Client: The target is lipoprotein HlpB from Pasteurellaceae.
Target sequence: MKKLFKIGATLLFALFLAACNKADPAAELKKLEDWSAANQQAQATFQADFQKKMASGDLAQIEQAAKEFNDNITKIEQSLDAVEVKNDEIKALKTKMQETLKLSTSLVQDGVELLRNPEQSPEKIAAVQKKTEDTIKSSQEVLKLKSELTEKFNKKQ
Starting binder: MNTLDTIQDFLKDIKPLLKLIKSLVKKYKKKKKENDGDGTGVIIAVVIFLFSLILKVFLLIFLIY

Backbone model:
């Protein structure tokens, strides 16, 4: 019971979010996994269109693809932000996912700026390269955290 | 797939792109240092590989491997 109906007591207070914090970490991890699965079809379609425009060799189509990518990421960022998780370890995963998405948006914007003004300082281009490396590291951390939490709370592989 | 295999597959896809970007950035720096004309073609190549890399990073968030 421990279970599910107790009650009464909790009602008040506030209690407790601590009582709400009894939410199963595996259930919160599943919220993020369900969010990913719910978006997977749309992102596969987006990927195909994006790759087609990139392969066109047409700068106007490449720039349009970048704009669509930013619009798509913004929607994804908003939907991820709406996924509420309270466990500190699951929050850390969500935060790293959000960080990686923001870095990705920033890099796409850097790419659009470079297309519009190719005569940039060498220092600017080096900074874009460094941000690219940071984005890769951030994404590796997402993989690591997701894997560690899956192993700890919900083994599926 | 275990975690290590997934990370290795991701790096296998990403490392060549990052290496190409680094090489092109080095080429761009050299062109600018030597005042050797128009770097536009190099920048366009950087952006193409950058967007490809970012797409792979983005798809990782959705566990598409």
């Amino acid at each position: 019971m421990k279970k599910l109906f107790k009650i009464g007591a909790t009602l008040l207070f506030a209690l407790f979010l601590a009582a709400c914090n009894k939410a199963d970490p595996a259930a919160e991890l599943k919220k993020l996994e369900d969010w990913s699965a719910a978006n997977q079809q749309a992102q596969a379609t987006f990927q195909a269109d994006f790759q087609k425009k990139m392969a066109s060799g047409d700068l106007a189509q490449i720039e349009q693809a970048a704009k669509e990518f930013n619009d798509n990421i913004t929607k994804i960022e908003q939907s991820l932000d709406a996924v509420e998780v309270k466990n500190d370890e699951i929050k850390a995963l969500k935060t790293k996912m959000q960080e990686t998405l923001k870095l990705s948006t920033s890099l796409v914007q850097d790419g659009v700026e470079l297309l519009r003004n190719p005569e940039q300082s060498p220092e600017k281009i080096a900074a874009v390269q460094k941000k690219t490396e940071d984005t890769i590291k951030s994404s590796q951390e997402v993989l690591k955290l997701k894997s560690e939490l899956t192993e700890k709370f919900n083994k599926k592989q | 797939m275990n975690t290590l295999d997934t990370i290795q597959d991701f790096l296998k896809d990403i490392k060549p792109l990052l290496k190409l970007i680094k090489s092109l950035v080095k080429k761009y720096k050299k062109k600018k240092k030597e005042n050797d004309g128009d770097g536009t073609g190099v920048i366009i190549a950087v952006v193409i590989f950058l967007f490809s890399l970012i797409l792979k990073v983005f798809l990782l968030i959705f566990l598409i491997y």
Every structure and binding effect discussed here is a computational prediction; nothing was measured experimentally.

Client: The first candidate carries one mutation, I48V, in the binder's second helix. Ile48 only grazes target Met54. How does it compare with the starting design, our reference?

Consultant: It is a better predicted binder, so Val48 enters the reference. Val48 now packs against target Met54, and binder Leu11 and Ile64 gain contacts with target Gln140 and Glu33. Perhaps the slightly smaller side chain fits better beside the methionine.

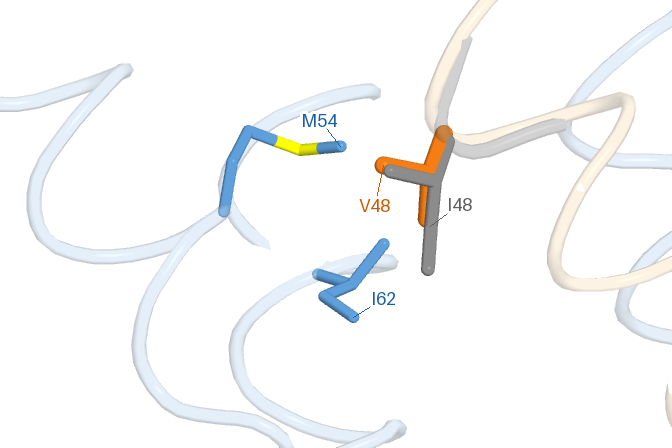
I48V close-up: old side chain gray, new one orange, target Met54 and Ile62 blue. Only one of the repeated predictions is pictured each time, with dashes for its possible hydrogen bonds; the text goes by what most predictions agree on, which may be fewer bonds.

Client: Next come F10V, L55N, V57Y and Y65L together. Phe10, in helix 1, packs on target Ser139 and Leu143. In helix 2, Leu55 meets Phe50, Gln51 and Phe69, and Val57 meets Ser139. Tyr65, in the C-terminal loop, touches Lys146, Ser147 and Thr150.

Consultant: This candidate is predicted to bind far worse, and the reference stands. Val10 has no lasting contact. Asn55 touches Gln47 and Phe50 but loses Phe69, while Tyr57 adds Thr135 and Ile136. Leu65 moves to a patch including Leu32 and Met97. Losing the bulk of Phe10 may hurt, but four mutations together can't be separated.

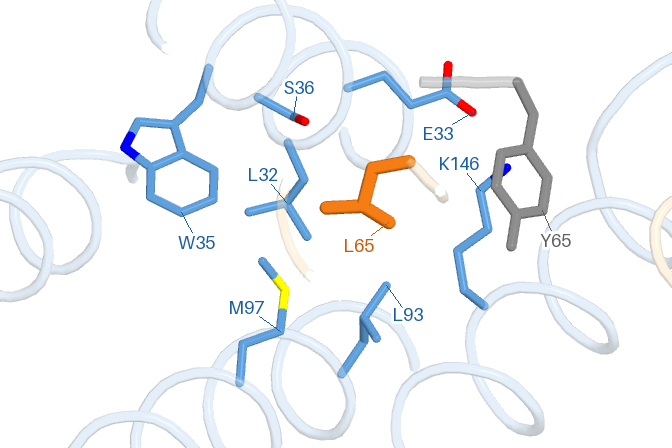
Y65L, with the old binder laid onto the new pose, near target Leu32, Glu33, Trp35, Ser36, Leu93, Met97 and Lys146.

Client: What about I43K, F51L, V57I and I64A? Ile43 packs on target Leu114, Pro118 and Ile125. Phe51 sits among Phe50, Met54, Ile62, Ala66, Val108 and Gly111. Val57 touches Ser139, and Ile64, in the loop, touches Glu33, Ser36 and Ala37.

Consultant: It greatly underperforms the reference in silico. The model doesn't settle on a reliable bound arrangement, so there are no new contacts to interpret. A charged lysine in a greasy pocket is a plausible problem, though the blame can't be assigned.

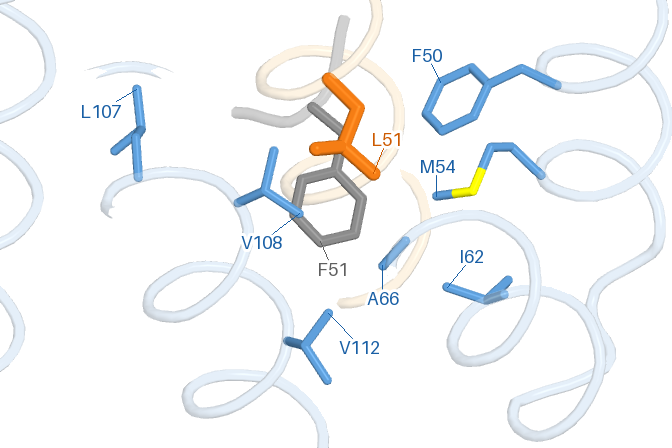
F51L beside target Phe50, Met54, Ile62, Ala66, Leu107, Val108 and Val112.

Client: Now T3H alone, at the start of helix 1, where Thr3 packs on target Ser147.

Consultant: The prediction is essentially level with the reference, which keeps Thr3. His3 still packs on Ser147 and adds a hydrogen bond to it, but binder Val25 loses target Gln129. The gain and the loss may cancel.

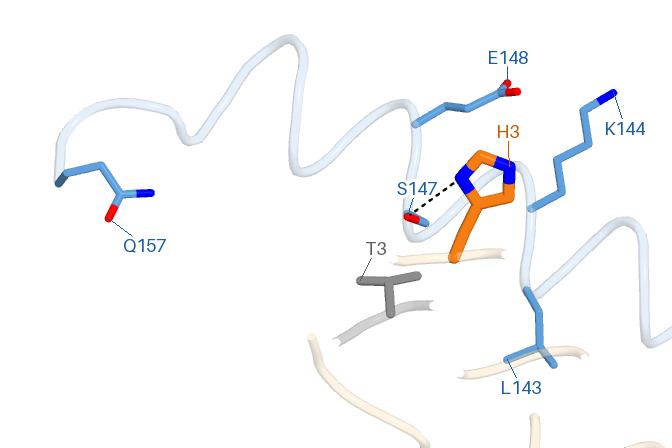
T3H beside target Leu143, Lys144, Ser147, Glu148 and Gln157.

Client: The next candidate combines F10W, K22L, F51L and F62L. Phe10 and Phe51 have the contacts already described. Lys22, in helix 1, packs on target Gln129 and forms a salt bridge with Glu133. Phe62, in helix 2, packs on Trp35, Ser36, Asn39, Gln43 and Ile76, and its backbone hydrogen-bonds to Gln40.

Consultant: Computed binding is far poorer than the reference's. No dependable interface emerges, so the new side chains can't be placed. K22L does remove the charge that pairs with Glu133, which may contribute, but the group doesn't isolate it.

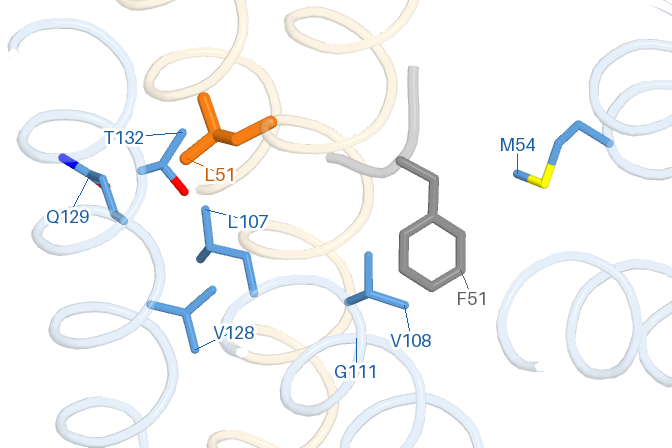
F51L, with the variant laid onto the earlier design's pose, near target Met54, Leu107, Val108, Gly111, Val128, Gln129 and Thr132.

Client: V57F, F58Y, L60F and F62A all fall in helix 2. Val57 and Phe62 touch what they did before. Phe58 packs on target Gln43, Phe69, Ile73, Ile76 and Leu101. Leu60 packs on Ser139, Val142 and Leu143, with a backbone hydrogen bond to Lys146.

Consultant: The reference outperforms this candidate in silico by a wide margin. Again the predicted complex is too uncertain to read. One possible factor is F62A, which strips away a large aromatic surface, but it arrives with three other changes.

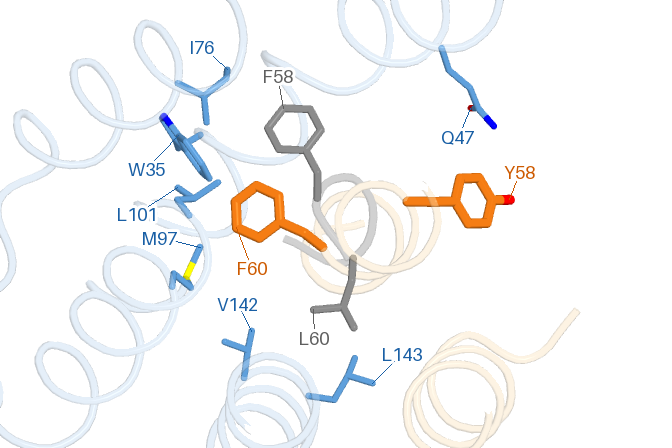
F58Y and L60F, with the variant laid onto the earlier design's pose, near target Trp35, Gln47, Ile76, Met97, Leu101, Val142 and Leu143.

Client: F51V tests position 51 alone. Phe51 still fills the pocket of Phe50, Met54, Ile62, Ala66, Val108 and Gly111.

Consultant: That single mutation is predicted to bind far worse. No trustworthy arrangement remains for Val51. Because nothing else changed, the loss traces to this position; valine is probably too small to replace the aromatic ring.

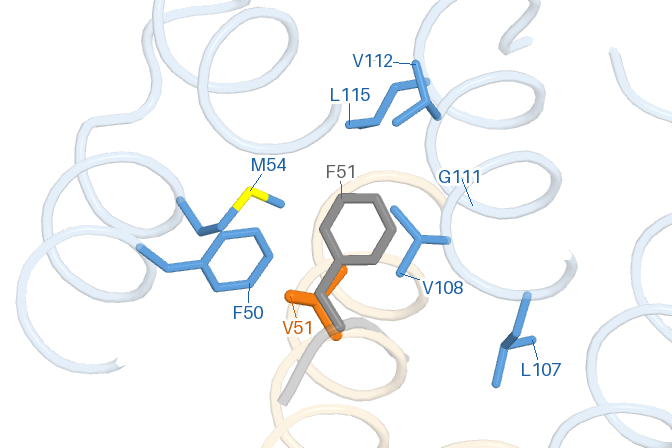
F51V beside target Phe50, Met54, Leu107, Val108, Gly111, Val112 and Leu115.

Client: And V25T, I43K, F51L and F62L? Val25, in helix 1, packs on target Ile125 and Gln129. The other three residues keep the contacts given earlier.

Consultant: It is a far poorer predicted binder than the reference. The model finds no firm pose here either. Three of the mutations shrink a hydrophobic side chain or make it more polar, and the fourth adds charge, so weakened greasy packing is a reasonable inference for the group.

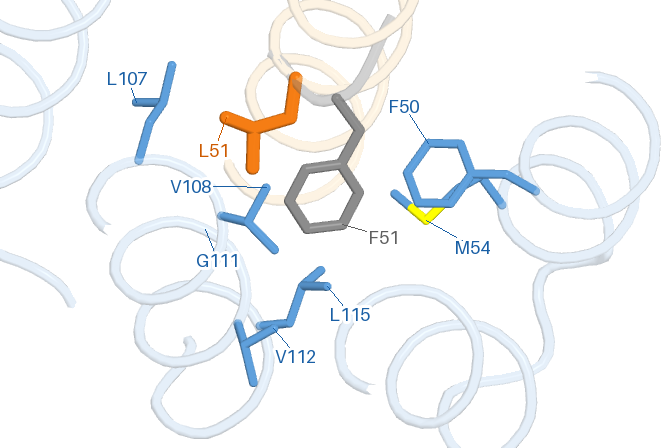
F51L beside target Phe50, Met54, Leu107, Val108, Gly111, Val112 and Leu115.

Client: Consider F10G, I61L, L63M and I64T. Phe10 and Ile64 are as before. Ile61 packs on target Trp35, Met97, Thr100 and Leu101, and its backbone bonds to Lys146, as does that of Leu63 in the loop.

Consultant: No real difference from the reference is predicted, and none of the four is carried forward. Gly10 only brushes Leu143. Leu61 trades Trp35 for Val142, and its backbone bond moves to Ser36. Met63 keeps its bond, while Thr64 retains only Ala37. Losses and gains may offset each other.

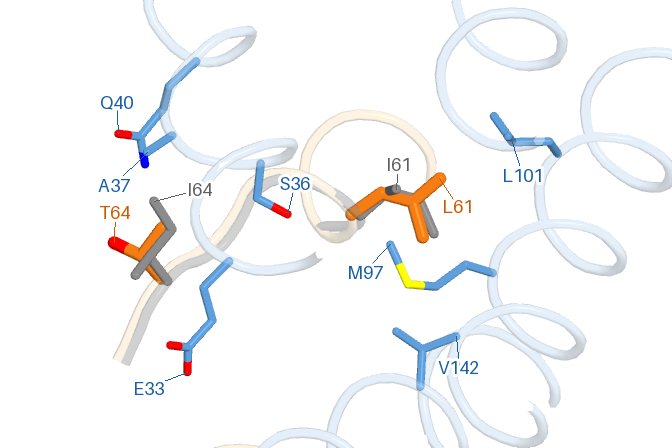
I61L and I64T beside target Glu33, Ser36, Ala37, Gln40, Met97, Leu101 and Val142.

Client: The next set is K29L, V48I, F62H and Y65F. Lys29, in helix 1, lightly touches target Pro122 and Ala126. Val48 packs on Met54, Phe62 on its Trp35 to Ile76 patch, and Tyr65 on Lys146, Ser147 and Thr150.

Consultant: This one is predicted to bind much worse. The binder shifts on the target. Leu29 packs on Pro122, Ile48 loses steady contact, and His62 keeps Gln43 but gives up Trp35 and Ile76. Phe65 takes up Trp35, Met97, Thr100 and Leu101. The polar histidine may suit that greasy patch less well, though the shift involves all four changes.

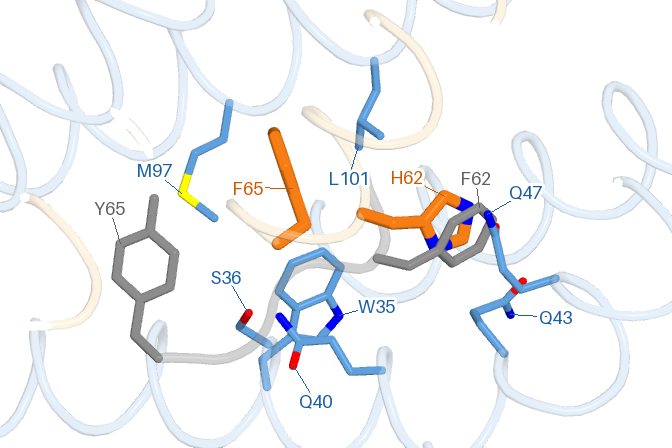
Y65F and F62H, with the old binder laid onto the new pose, near target Trp35, Ser36, Gln40, Gln43, Gln47, Met97 and Leu101.

Client: L11Q, I54L, L55H and F62L come as a group. Leu11, in helix 1, packs on target Gln140. Ile54 packs on Phe69, Ser104, Leu107 and Val108; Leu55 on Phe50, Gln51 and Phe69; and Phe62 as before.

Consultant: The group outperforms the reference in silico, so all four mutations are carried forward alongside Val48. Gln11 barely reaches Gln140, and Leu54 keeps all of Ile54's contacts. His55 packs on Gln47, Phe50 and Phe69. Leu62 holds Trp35, Gln43 and Ile76, with its backbone now bonded to Ser36. An aromatic histidine beside two phenylalanines may help, but the gain belongs to the group.

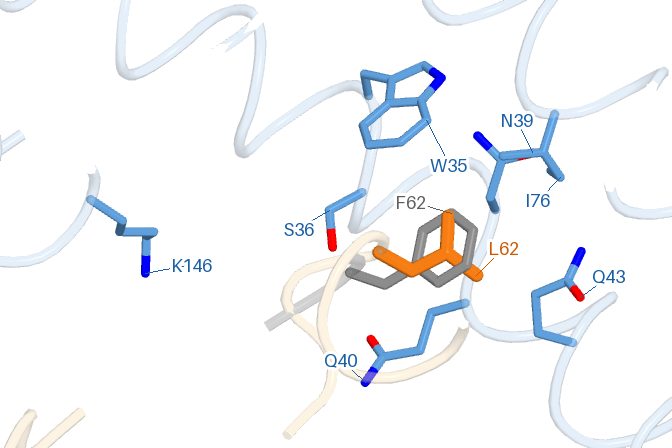
F62L beside target Trp35, Ser36, Asn39, Gln40, Gln43, Ile76 and Lys146.

Client: From that new reference, try Y65I. Tyr65 now has no lasting contact with the target.

Consultant: It is a poorer predicted binder. Ile65 actually packs on target Glu33, and binder Lys22 gains packing on Glu133. The contacts therefore don't explain the drop.

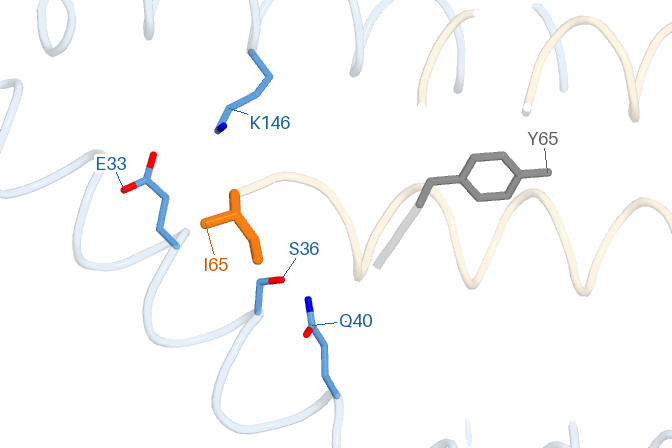
Y65I, with the old binder laid onto the new pose, near target Glu33, Ser36, Gln40 and Lys146.

Client: Then I14L, I43V, F51L and L62M. Ile14, in helix 1, packs on target Ile136. Ile43 keeps Leu114, Pro118 and Ile125; Phe51 keeps Met54, Ile62, Ala66, Val108 and Gly111; and Leu62 holds Trp35, Gln43 and Ile76.

Consultant: The combination underperforms the reference in silico. Leu14 hardly meets Ile136, Val43 loses Ile125, and Leu51 loses Ile62 and Gly111. Met62 swaps Gln43 for Asn39. Smaller side chains at 43 and 51 probably cover less of the target, but the shares are unknown.

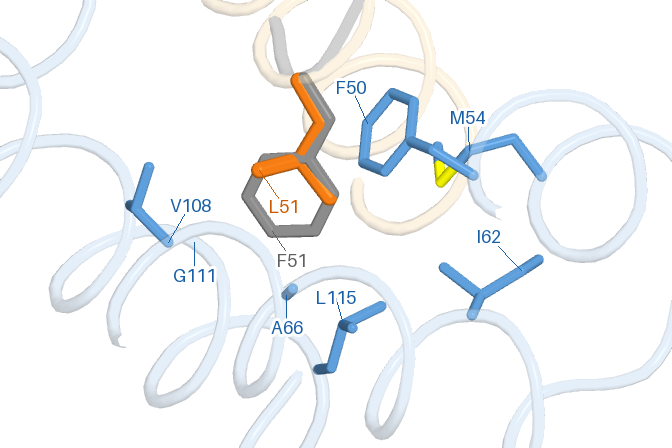
F51L beside target Phe50, Met54, Ile62, Ala66, Val108, Gly111 and Leu115.

Client: L63V is a lone change in the loop, where Leu63 packs on target Ser36.

Consultant: Binding is predicted to be worse. Val63 makes only faint contact with Ser36 and Gln40, probably because its side chain is shorter.

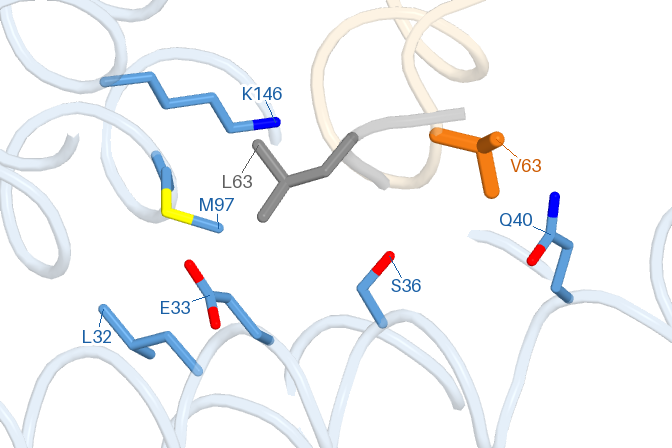
L63V beside target Leu32, Glu33, Ser36, Gln40, Met97 and Lys146.

Client: K22R is also single. Lys22 packs on target Gln129 and pairs with Glu133.

Consultant: The predicted binding is effectively unchanged, and Lys22 stays in the reference. Arg22 keeps the salt bridge but loses the packing on Gln129. Both residues are positively charged, which likely explains the tolerance.

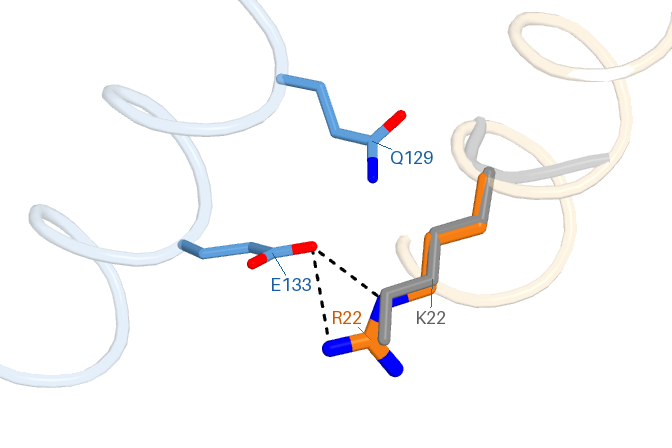
K22R beside target Gln129 and Glu133.

Client: Does K22R fare differently with V25I, V48A and L60F? Val25 packs on target Ile125 and Gln129, Val48 on Met54, and Leu60 on Ser139, Val142 and Leu143.

Consultant: The foursome is predicted to bind far worse. Arg22 keeps its salt bridge and Ile25 both its contacts, but Ala48 scarcely reaches Met54 and Phe60 retains only Leu143. K22R alone was neutral, so the trouble probably lies in the other changes or their combination. Alanine's small size is one candidate cause.

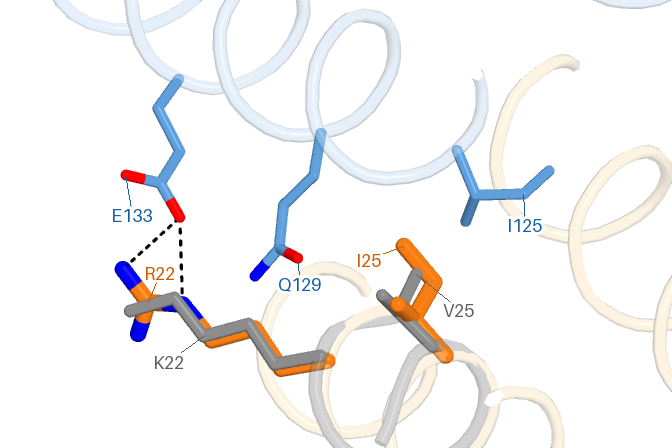
V25I and K22R beside target Ile125, Gln129 and Glu133.

Client: L53M is next, in helix 2, where Leu53 packs on target Thr132 and Ile136.

Consultant: It is a poorer predicted binder than the reference. Met53 touches the same two residues, and the only listed loss is binder Lys22's packing on Gln129. That hardly accounts for the result.

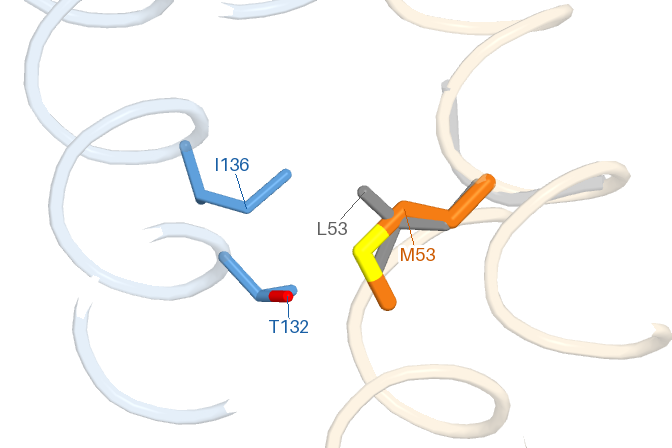
L53M beside target Thr132 and Ile136.

Client: What of Y28Q, K32R, F58L and I61M? Tyr28, in helix 1, packs on target Gln120, Pro122 and Ile125, and its side chain hydrogen-bonds to the backbone of Pro118 and Gln120. Lys32 packs on Pro122, Phe58 on Gln43, Phe69, Ile73, Ile76 and Leu101, and Ile61 on Met97, Thr100, Leu101 and Val142.

Consultant: The candidate is predicted to bind far worse. Gln28 loses both hydrogen bonds and nearly all packing, while Arg32 gains a bond to the backbone of Gln120. Leu58 keeps only Phe69 and Ile76, and Met61 loses Leu101. Replacing two aromatic rings probably costs hydrophobic contact, but the shares can't be split.

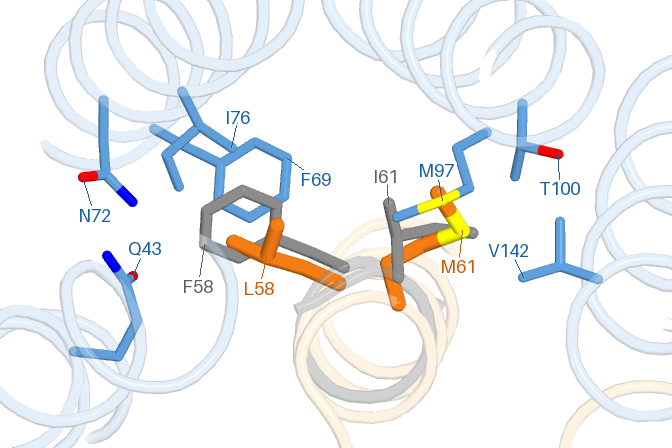
I61M and F58L beside target Gln43, Phe69, Asn72, Ile76, Met97, Thr100 and Val142.

Client: Which design finishes as the best?

Consultant: The reference with L11Q, I48V, I54L, L55H and F62L, which is a far better predicted binder than the starting design.
Final binder: MNTLDTIQDFQKDIKPLLKLIKSLVKKYKKKKKENDGDGTGVIIAVVVFLFSLLHKVFLLILLIY

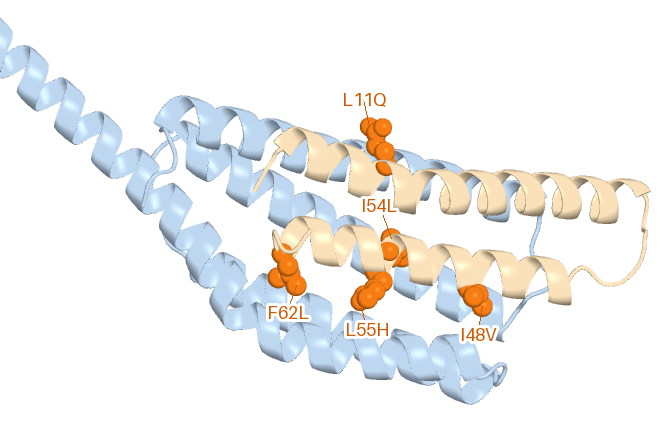
The whole final complex, target pale blue and binder pale orange, with side chains that differ from the start as orange spheres.

Client: What, then, does this target want from a binder?

Consultant: The predictions favor a greasy face on helix 2, supported by helix 1. Position 51 is the clearest case: keep phenylalanine in the pocket around target Met54, Ala66 and Val108. Valine alone is far worse, and leucine appears only in poorer groups. Phe58 also looks worth keeping, although tyrosine and leucine were tried there only in groups.

Leucine is favored at 53 and 63, where single changes to methionine and valine respectively are predicted to hurt. At 48, valine beats isoleucine beside Met54; alanine appears only in a much poorer group. Leu54, His55 and Leu62 belong to a successful set, without proof that each helps.

On helix 1, position 22 wants a positive charge facing target Glu133, and lysine and arginine serve equally well. Tyr28 offers both packing and hydrogen bonds near Pro118 to Ile125, so it is sensible to retain it. Position 3 accepts threonine or histidine.

Avoid shrinking Phe51, and be wary of lysine at 43, since both groups containing it fare far worse, though both also carry F51L. Phenylalanine at 60 is similarly suspect. Keep Tyr65 too: isoleucine alone is predicted to be worse, for reasons the contacts don't reveal.